Nanobody design against a Bacteroidales DUF1367 family protein

The surface covered by this nanobody runs across helices of the target, a DUF1367 family protein from Bacteroidales, and onto a neighbouring strand and loops. It mixes charged side chains with leucines, aromatic rings and exposed backbone. All structures and outcomes described here were computed, and none was measured.

Target sequence: MFNSTRQLTMDIYCKVTQYGLVPLYNTDLELKKHLKIGNVVKCKVSNPRNYEHHKKFFALVRLTFDNLPLPLVEKWHIHNEQDMLRRFKRDLGYFTNTLNEYGEHEIEYLSISFAAMEQHEFEKFYNQCIDLVLNKYIKGIDKDDLITEIEEFK

Starting nanobody: QVQLQESGGGLVQAGGSLRLSCAASGSVARINIMGWYRQAPGKEREQVAGISSGDYTEYADSVKGRFTISRDNDTVYLQMNSLKPEDTAVYYCAAAKNYRFWEGDGADYWGQGTQVTVSS

This is the structural model for those sequences.
């Protein structure tokens, strides 16, 4: 049984290139995968209001993904940065959990885009993610070292 | 559709310990975060501690190092050590369906409250 396709609005950060708009980070590329080749879409293009904020978060997700201990990678099936982001959300409660008509759980992870979340809410989420990395995901790293790596991430 | 039942409150001497329990029942699959609030006479209700379904925890600054929140399935515990008279309050178990629990906006479900009194 298939469901009707719903029209979704998404925020994808892109770099302007001579060929067009290209997803800026791997998390943006993963979001683009929801668009079917050949489909016509309407795009609203704007300069990002909080690019430094987005950059720091991307760096945190990437650094965590790159350094996640293998046992956790295998336990949680973390194959890419989007899986890492979903793990952050799952551990912190940033999802909704409902029962479908068959009694099965459906999990929908909350969007962390600027359009879906106020700046102070995002800052709280970001700091919670830092706490998870230090205390659960990658034990033994120093908080100041992690922050420095994030701020120096290219 | 979710009921929260607290237990473990009471009277204790300063420096003592108490362990509060909160059992959740009903449609518990939608609960992402559980925790504790407290309200002392004449004061606003304040968040004490919370724990997510992924076992992430947060504490109010006033209780860090003295209180420990933990979870076993649908039951949440608050171990309160080194109790002070300032900890005297009605303690409420709270449960939330989403992250707004961390924002201090309250919770979707509340217990009836249990009194904790710490004497000098």
């Amino acid at each position: 049984m298939f469901n009707s396709t719903r029209q979704l609005t998404m925020d994808i950060y892109c770099k302007v290139t001579q060929y067009g708009l290209v997803p800026l980070y791997n998390t943006d590329l993963e979001l683009k995968k929801h668009l079917k080749i050949g489909n016509v879409v309407k795009c609203k293009v704007s300069n990002p209001r909080n690019y430094e904020h987005h950059k720091k978060f991307f760096a945190l997700v990437r650094l965590t993904f790159d350094n996640l201990p293998l046992p956790l990678v295998e336990k949680w099936h973390i194959h890419n940065e989007q899986d890492m982001l979903r793990r952050f959300k799952r551990d912190l409660g940033y999802f909704t959990n409902t029962l479908n008509e068959y009694g099965e759980h459906e999990i929908e992870y909350l969007s962390i885009s600027f359009a879906a979340m106020e700046q102070h809410e995002f800052e709280k989420f970001y700091n919670q993610c830092i706490d998870l990395v230090l205390n659960k995901y990658i034990k033994g790293i120093d908080k100041d070292d992690l922050i420095t790596e994030i701020e120096e991430f290219k | 559709q979710v009921q929260l039942q607290e237990s473990g409150g009471g009277l204790v001497q300063a420096g003592g310990s108490l362990r509060l329990s909160c059992a959740a029942s009903g449609s518990v699959a939608r609960i992402n975060i559980m925790g504790w609030y407290r309200q002392a006479p004449g004061k606003e209700r304040e968040q004490v501690a919370g724990i997510s379904s992924g076992d992430y925890t947060e504490y109010a600054d006033s209780v860090k190092g003295r209180f420990t929140i933990s979870r076993d399935n649908d039951t949440v515990y608050l171990q309160m050590n080194s109790l002070k008279p300032e900890d005297t309050a009605v303690y409420y178990c709270a449960a939330a369906k989403n992250y707004r629990f961390w924002e201090g906006d309250g919770a979707d479900y509340w217990g009836q409250g249990t009194q904790v009194t710490v004497s000098s």

Numbering is sequential along each chain and follows no antibody scheme. In the starting model, CDR1 lay against the target's strand at F95 and N97, CDR2 covered the helical surface around L92 and Q128, and CDR3 reached Y94, L110 and E121. Each step made substitutions in the working design, meaning the best nanobody up to that point, and was compared with it.

Step 1. N98Y, in CDR3, was predicted to be very harmful. N98 had only grazed the target's G93, and the tyrosine variant could not be placed on the target with confidence. So slight a contact does not explain the loss, though a large ring may not fit beside this loop.

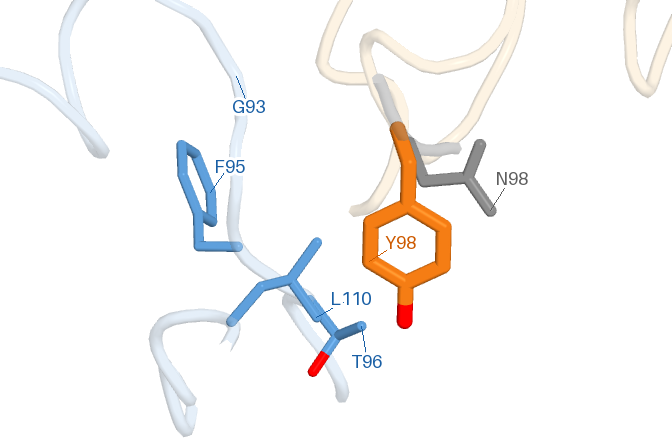
N98Y laid onto the earlier pose near target G93, F95, T96 and L110, with the old side chain gray, the new one orange and target residues blue. Each close-up shows one of several predicted models, with close polar atoms joined by dashes; some don't hold up in repeat predictions, and the text doesn't count them.

Step 2. Y56N, in CDR2, gave a much poorer predicted binder. Y56 had packed against the target's L92, Q128 and L132 and hydrogen-bonded to D131. Asparagine can form hydrogen bonds but lacks the reach and broad face of a ring, which may be why no reliable pose emerged.

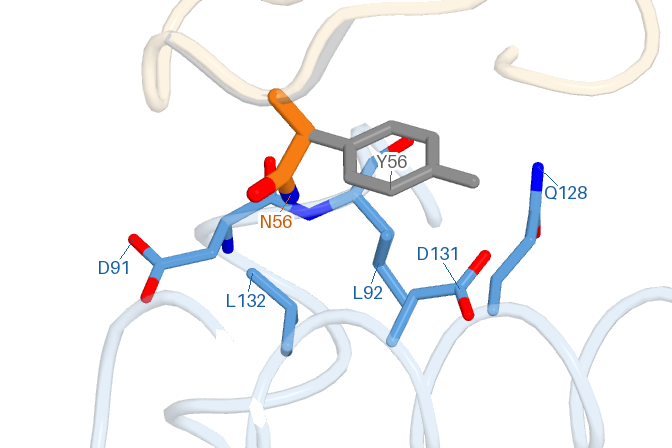
Y56N laid onto the earlier pose, with target L92, Q128, D131 and L132.

Step 3. E103W, in CDR3, left the score essentially unchanged. E103 had lightly touched the target's H120, E121 and K124. The variant adopted a different pose, with W103 against the target's P69, L70 and P71, so the tie said little about tryptophan at the original site. The starting nanobody remained the working design.

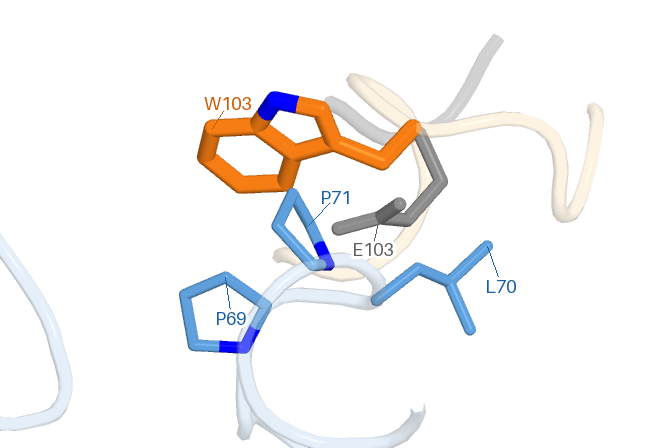
E103W beside target P69, L70 and P71, with the old binder laid onto the new pose.

Step 4. With I33W+G54K, in CDR1 and CDR2, predicted affinity decreased sharply. I33 had made marginal contact with the target's L92, while the backbone of G54 had hydrogen-bonded to its K136. The variant's placement was uncertain. Tryptophan added bulk and lysine added positive charge near a target lysine, but their effects could not be separated.

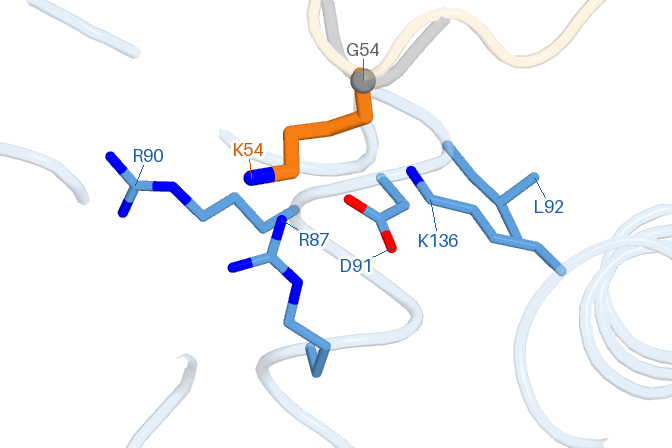
G54K laid onto the earlier pose, with target R87, R90, D91 and K136.

Step 5. N32L+R100N, in CDR1 and CDR3, was far inferior by the score. N32 had packed on the target's F95 and hydrogen-bonded to its backbone, and R100 had formed a salt bridge with the target's E121. A leucine side chain cannot make that hydrogen bond, and asparagine has no charge. Either loss could account for the lack of a dependable pose.

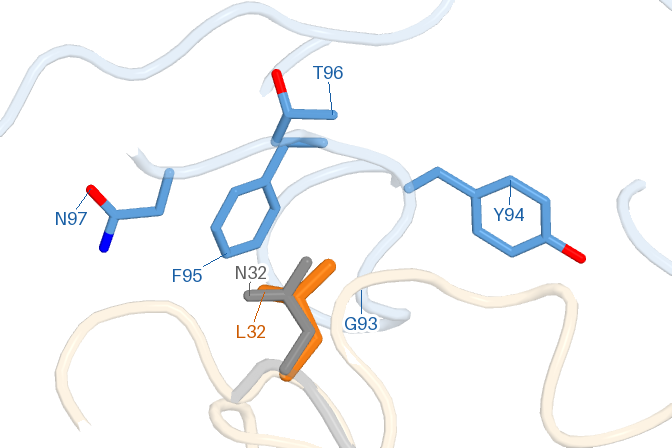
N32L laid onto the earlier pose, with target Y94, F95, T96 and N97.

Step 6. G54P was computed to be strongly unfavorable. The backbone hydrogen bond from G54 to the target's K136 gave way to a complex that could not be modelled confidently. Proline restricts backbone angles that glycine adopts freely, so it may have distorted this part of CDR2.

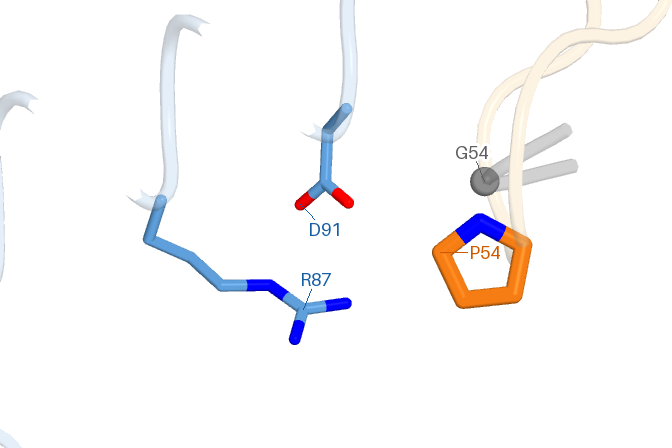
G54P near target R87 and D91.

Step 7. E58D, in CDR2, greatly decreased predicted affinity. E58 had made a salt bridge with the target's K124 and a hydrogen bond to its Q128, whereas the variant had no convincing pose. Aspartate keeps the charge but is one methylene shorter, which suggests that reach matters here.

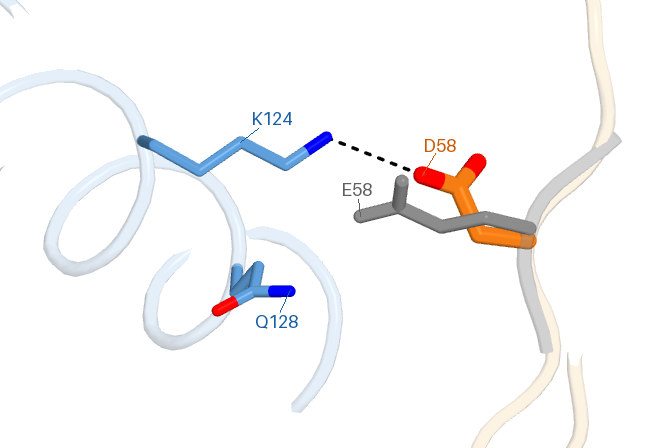
E58D with target K124 and Q128.

Step 8. S52F+Y56T, both in CDR2, made a far poorer predicted binder. S52 had hydrogen-bonded to the backbone of the target's D91 and packed on its L92, a residue that Y56 also covered. The pair replaced a small hydroxyl side chain with a ring and a ring with a small side chain. No trustworthy pose resulted, and either change could have been responsible.

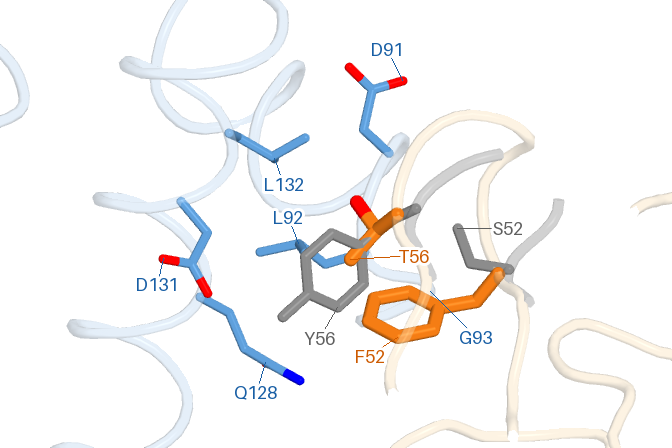
S52F+Y56T laid onto the earlier pose, with target D91, L92, Q128 and L132.

Step 9. A29S+E58D was inferior by the score. A29, in CDR1, had hydrogen-bonded to the target's N97 through its backbone, which serine could in principle also do, while position 58 again lost reach toward the target's K124 and Q128. The drop was smaller than with E58D alone, but neither variant was placed reliably, so this was weak evidence for serine.

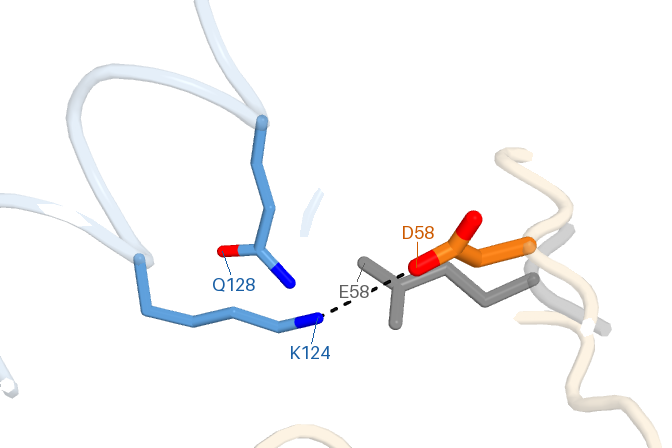
E58D with target K124 and Q128.

Step 10. S52Y+E58P was predicted to be severely harmful. Tyrosine put a bulky ring where S52 had sat against the target's D91 and L92, and proline removed the carboxylate that had engaged its K124 and Q128. The model settled on no clear pose, and the damage could not be assigned to one position. The working design was still the starting sequence.

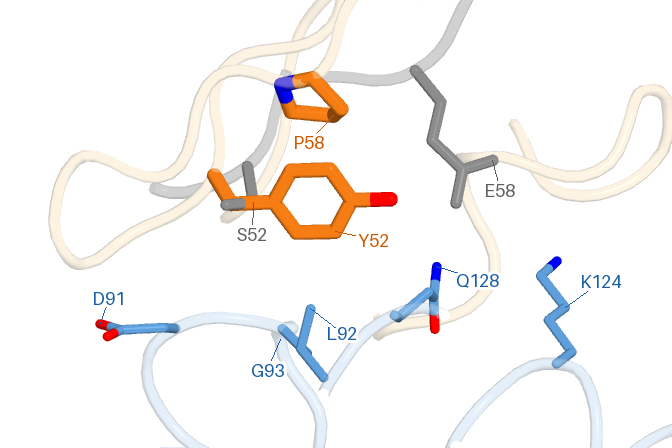
S52Y+E58P with target D91, L92, K124 and Q128.

Step 11. S53E, in CDR2, increased predicted affinity and was carried forward. Like the serine before it, E53 only brushed the target's R90 and F95. Elsewhere, the binder's Y99 gained a backbone-to-backbone hydrogen bond with the target's G93. A negative charge near R90 is plausibly attractive, although the direct contacts at position 53 did not explain the gain.

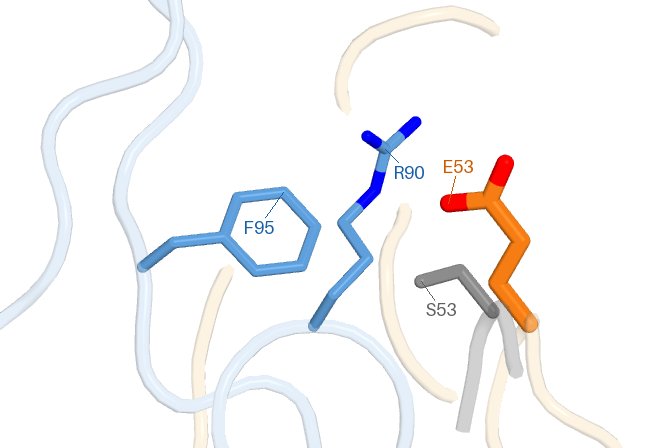
S53E with target R90 and F95.

Step 12. Y56A was computed to be highly unfavorable. In the working design, Y56 still packed on the target's L92, Q128 and L132. A methyl group could cover little of that patch, and the variant had no well-defined position on the target. As with asparagine, the missing ring was the likely cause.

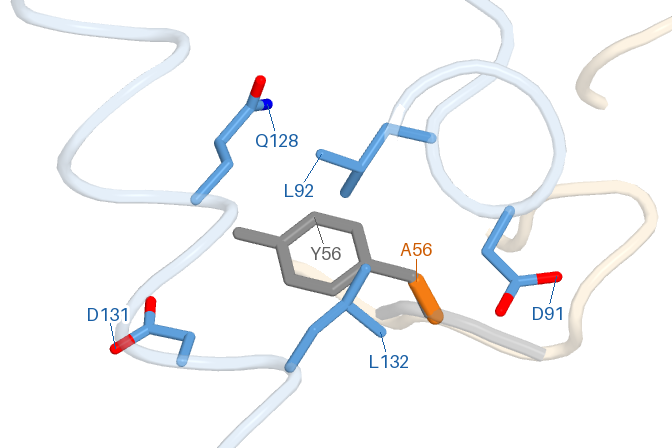
Y56A laid onto the earlier pose, with target L92, Q128, D131 and L132.

Step 13. Y56W also gave a much poorer predicted binder. Tryptophan offered a larger ring to the target's L92, Q128 and L132, yet the pose was again unreliable. Taken with the smaller replacements, this suggests that the site suits the particular shape of tyrosine, perhaps including its hydroxyl, and that aromatic character alone is not enough.

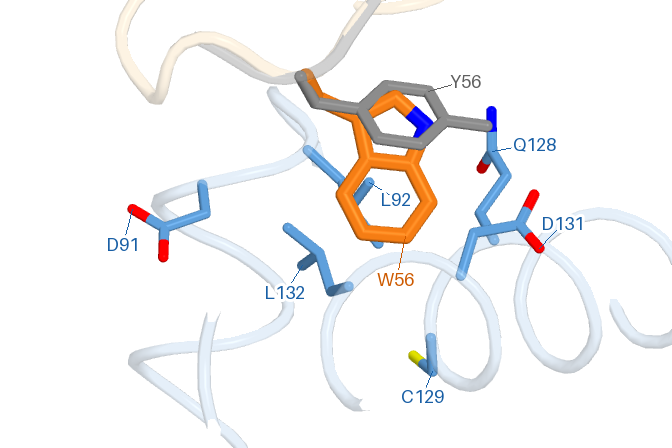
Y56W laid onto the earlier pose, with target L92, Q128, D131 and L132.

Step 14. E103W, now made alongside E53, was superior by the score and joined the working design. E103 had been close to the like charge of the target's E121, whereas W103 packed against E121 and K124. The benefit probably came from trading repulsion for contact with the long side chains of that helix. The same substitution had only tied in step 3, in a different pose, so its value appeared to depend on context.

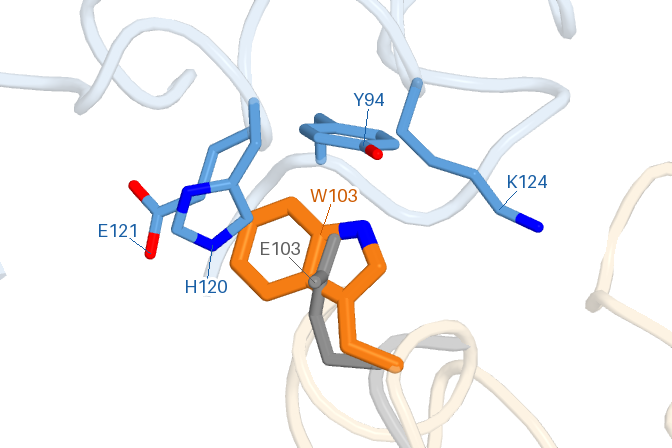
E103W with target Y94, H120, E121 and K124.

Step 15. Y99W, in CDR3, caused a large decrease in predicted affinity. Y99 had packed on the target's Y94 and L110 and shared a backbone hydrogen bond with its G93. The variant lacked a credible pose, and the old contacts did not reveal why the larger ring fared so badly in this sequence.

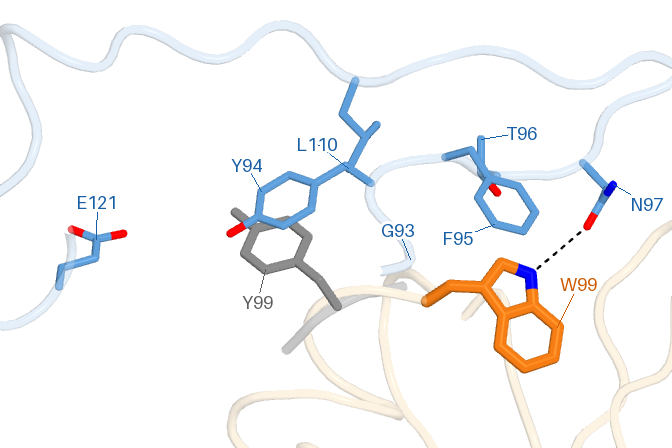
Y99W with target G93, Y94, F95, T96 and L110.

Step 16. S52T+Y99W was predicted to be helpful and became the working design. T52 retained the hydrogen bond to the target's D91 backbone and the packing on its L92. W99 kept the bond to the target's G93 and the packing on Y94 and L110, and extended onto F95 and T96. The binder's W103 gained contact with the target's L110 and lost contact with its K124.

This variant differed from that of step 15 only by S52T, so threonine made the difference when W99 was present. Its unchanged contacts did not show how, though its branched side chain may have steadied CDR2. S52T was never tried with tyrosine at position 99.

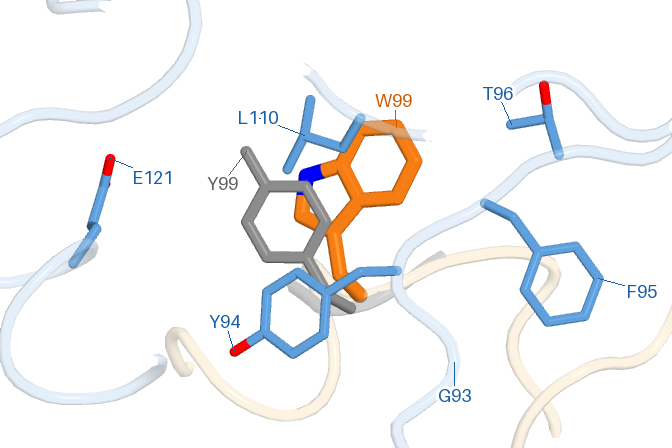
Y99W with target G93, Y94, F95, T96 and L110.

Step 17. W102N, in CDR3, was far inferior by the score and was not kept. W102 had hydrogen-bonded to the backbone of the target's L92 and packed on its Y94 and Q128, linking the loop to the helices. Asparagine is probably too small to span them, and the variant could not be positioned with any certainty.

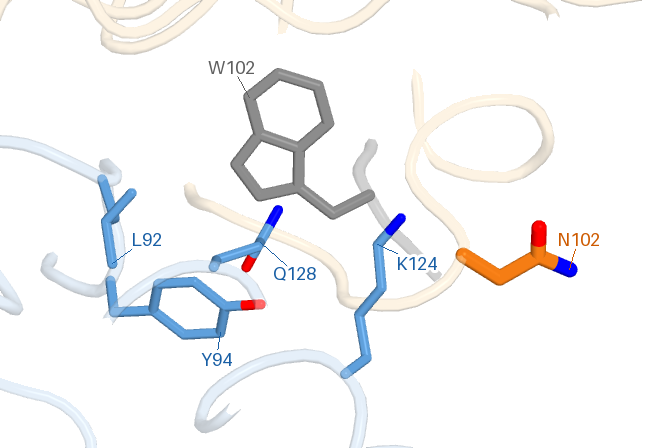
W102N laid onto the earlier pose, with target L92, Y94, K124 and Q128.

The best design overall came from step 16 and carried S52T+S53E+Y99W+E103W. It was a far better predicted binder than the start, with a moderately confident interface. In its model, E53 formed a salt bridge with the target's R90, and W103 hydrogen-bonded to the target's Y94 while packing on Y94, L110, M117 and E121.

Final nanobody: QVQLQESGGGLVQAGGSLRLSCAASGSVARINIMGWYRQAPGKEREQVAGITEGDYTEYADSVKGRFTISRDNDTVYLQMNSLKPEDTAVYYCAAAKNWRFWWGDGADYWGQGTQVTVSS

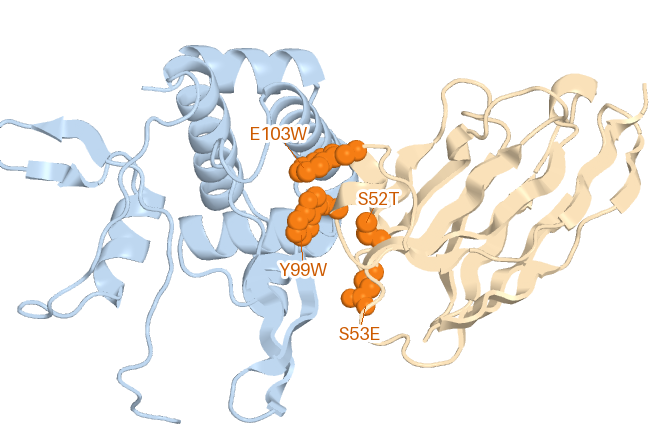
The whole final complex, with the target pale blue, the binder pale orange and side chains that differ from the start as orange spheres.

For this target, the predictions favor aromatic side chains at the heart of the interface: tyrosine at binder position 56 over the target's L92, Q128 and L132, and tryptophans at 102 and 103 around its Y94. Tryptophan at 99 was favored only together with threonine at 52, a small hydroxyl residue able to bond to the target's D91 backbone. Glutamate suited position 53, near the target's R90, and position 58, where it reached K124 and Q128. Glycine at 54 and asparagine at 32 also made polar contacts worth keeping, although N32 was changed only as part of a pair.

The predictions argue against replacing Y56, shortening E58, shrinking W102, and placing proline at 54, tyrosine at 98 or negative charge at 103 beside the target's E121. Large rings at 52 also fared badly, though only in combination with other substitutions.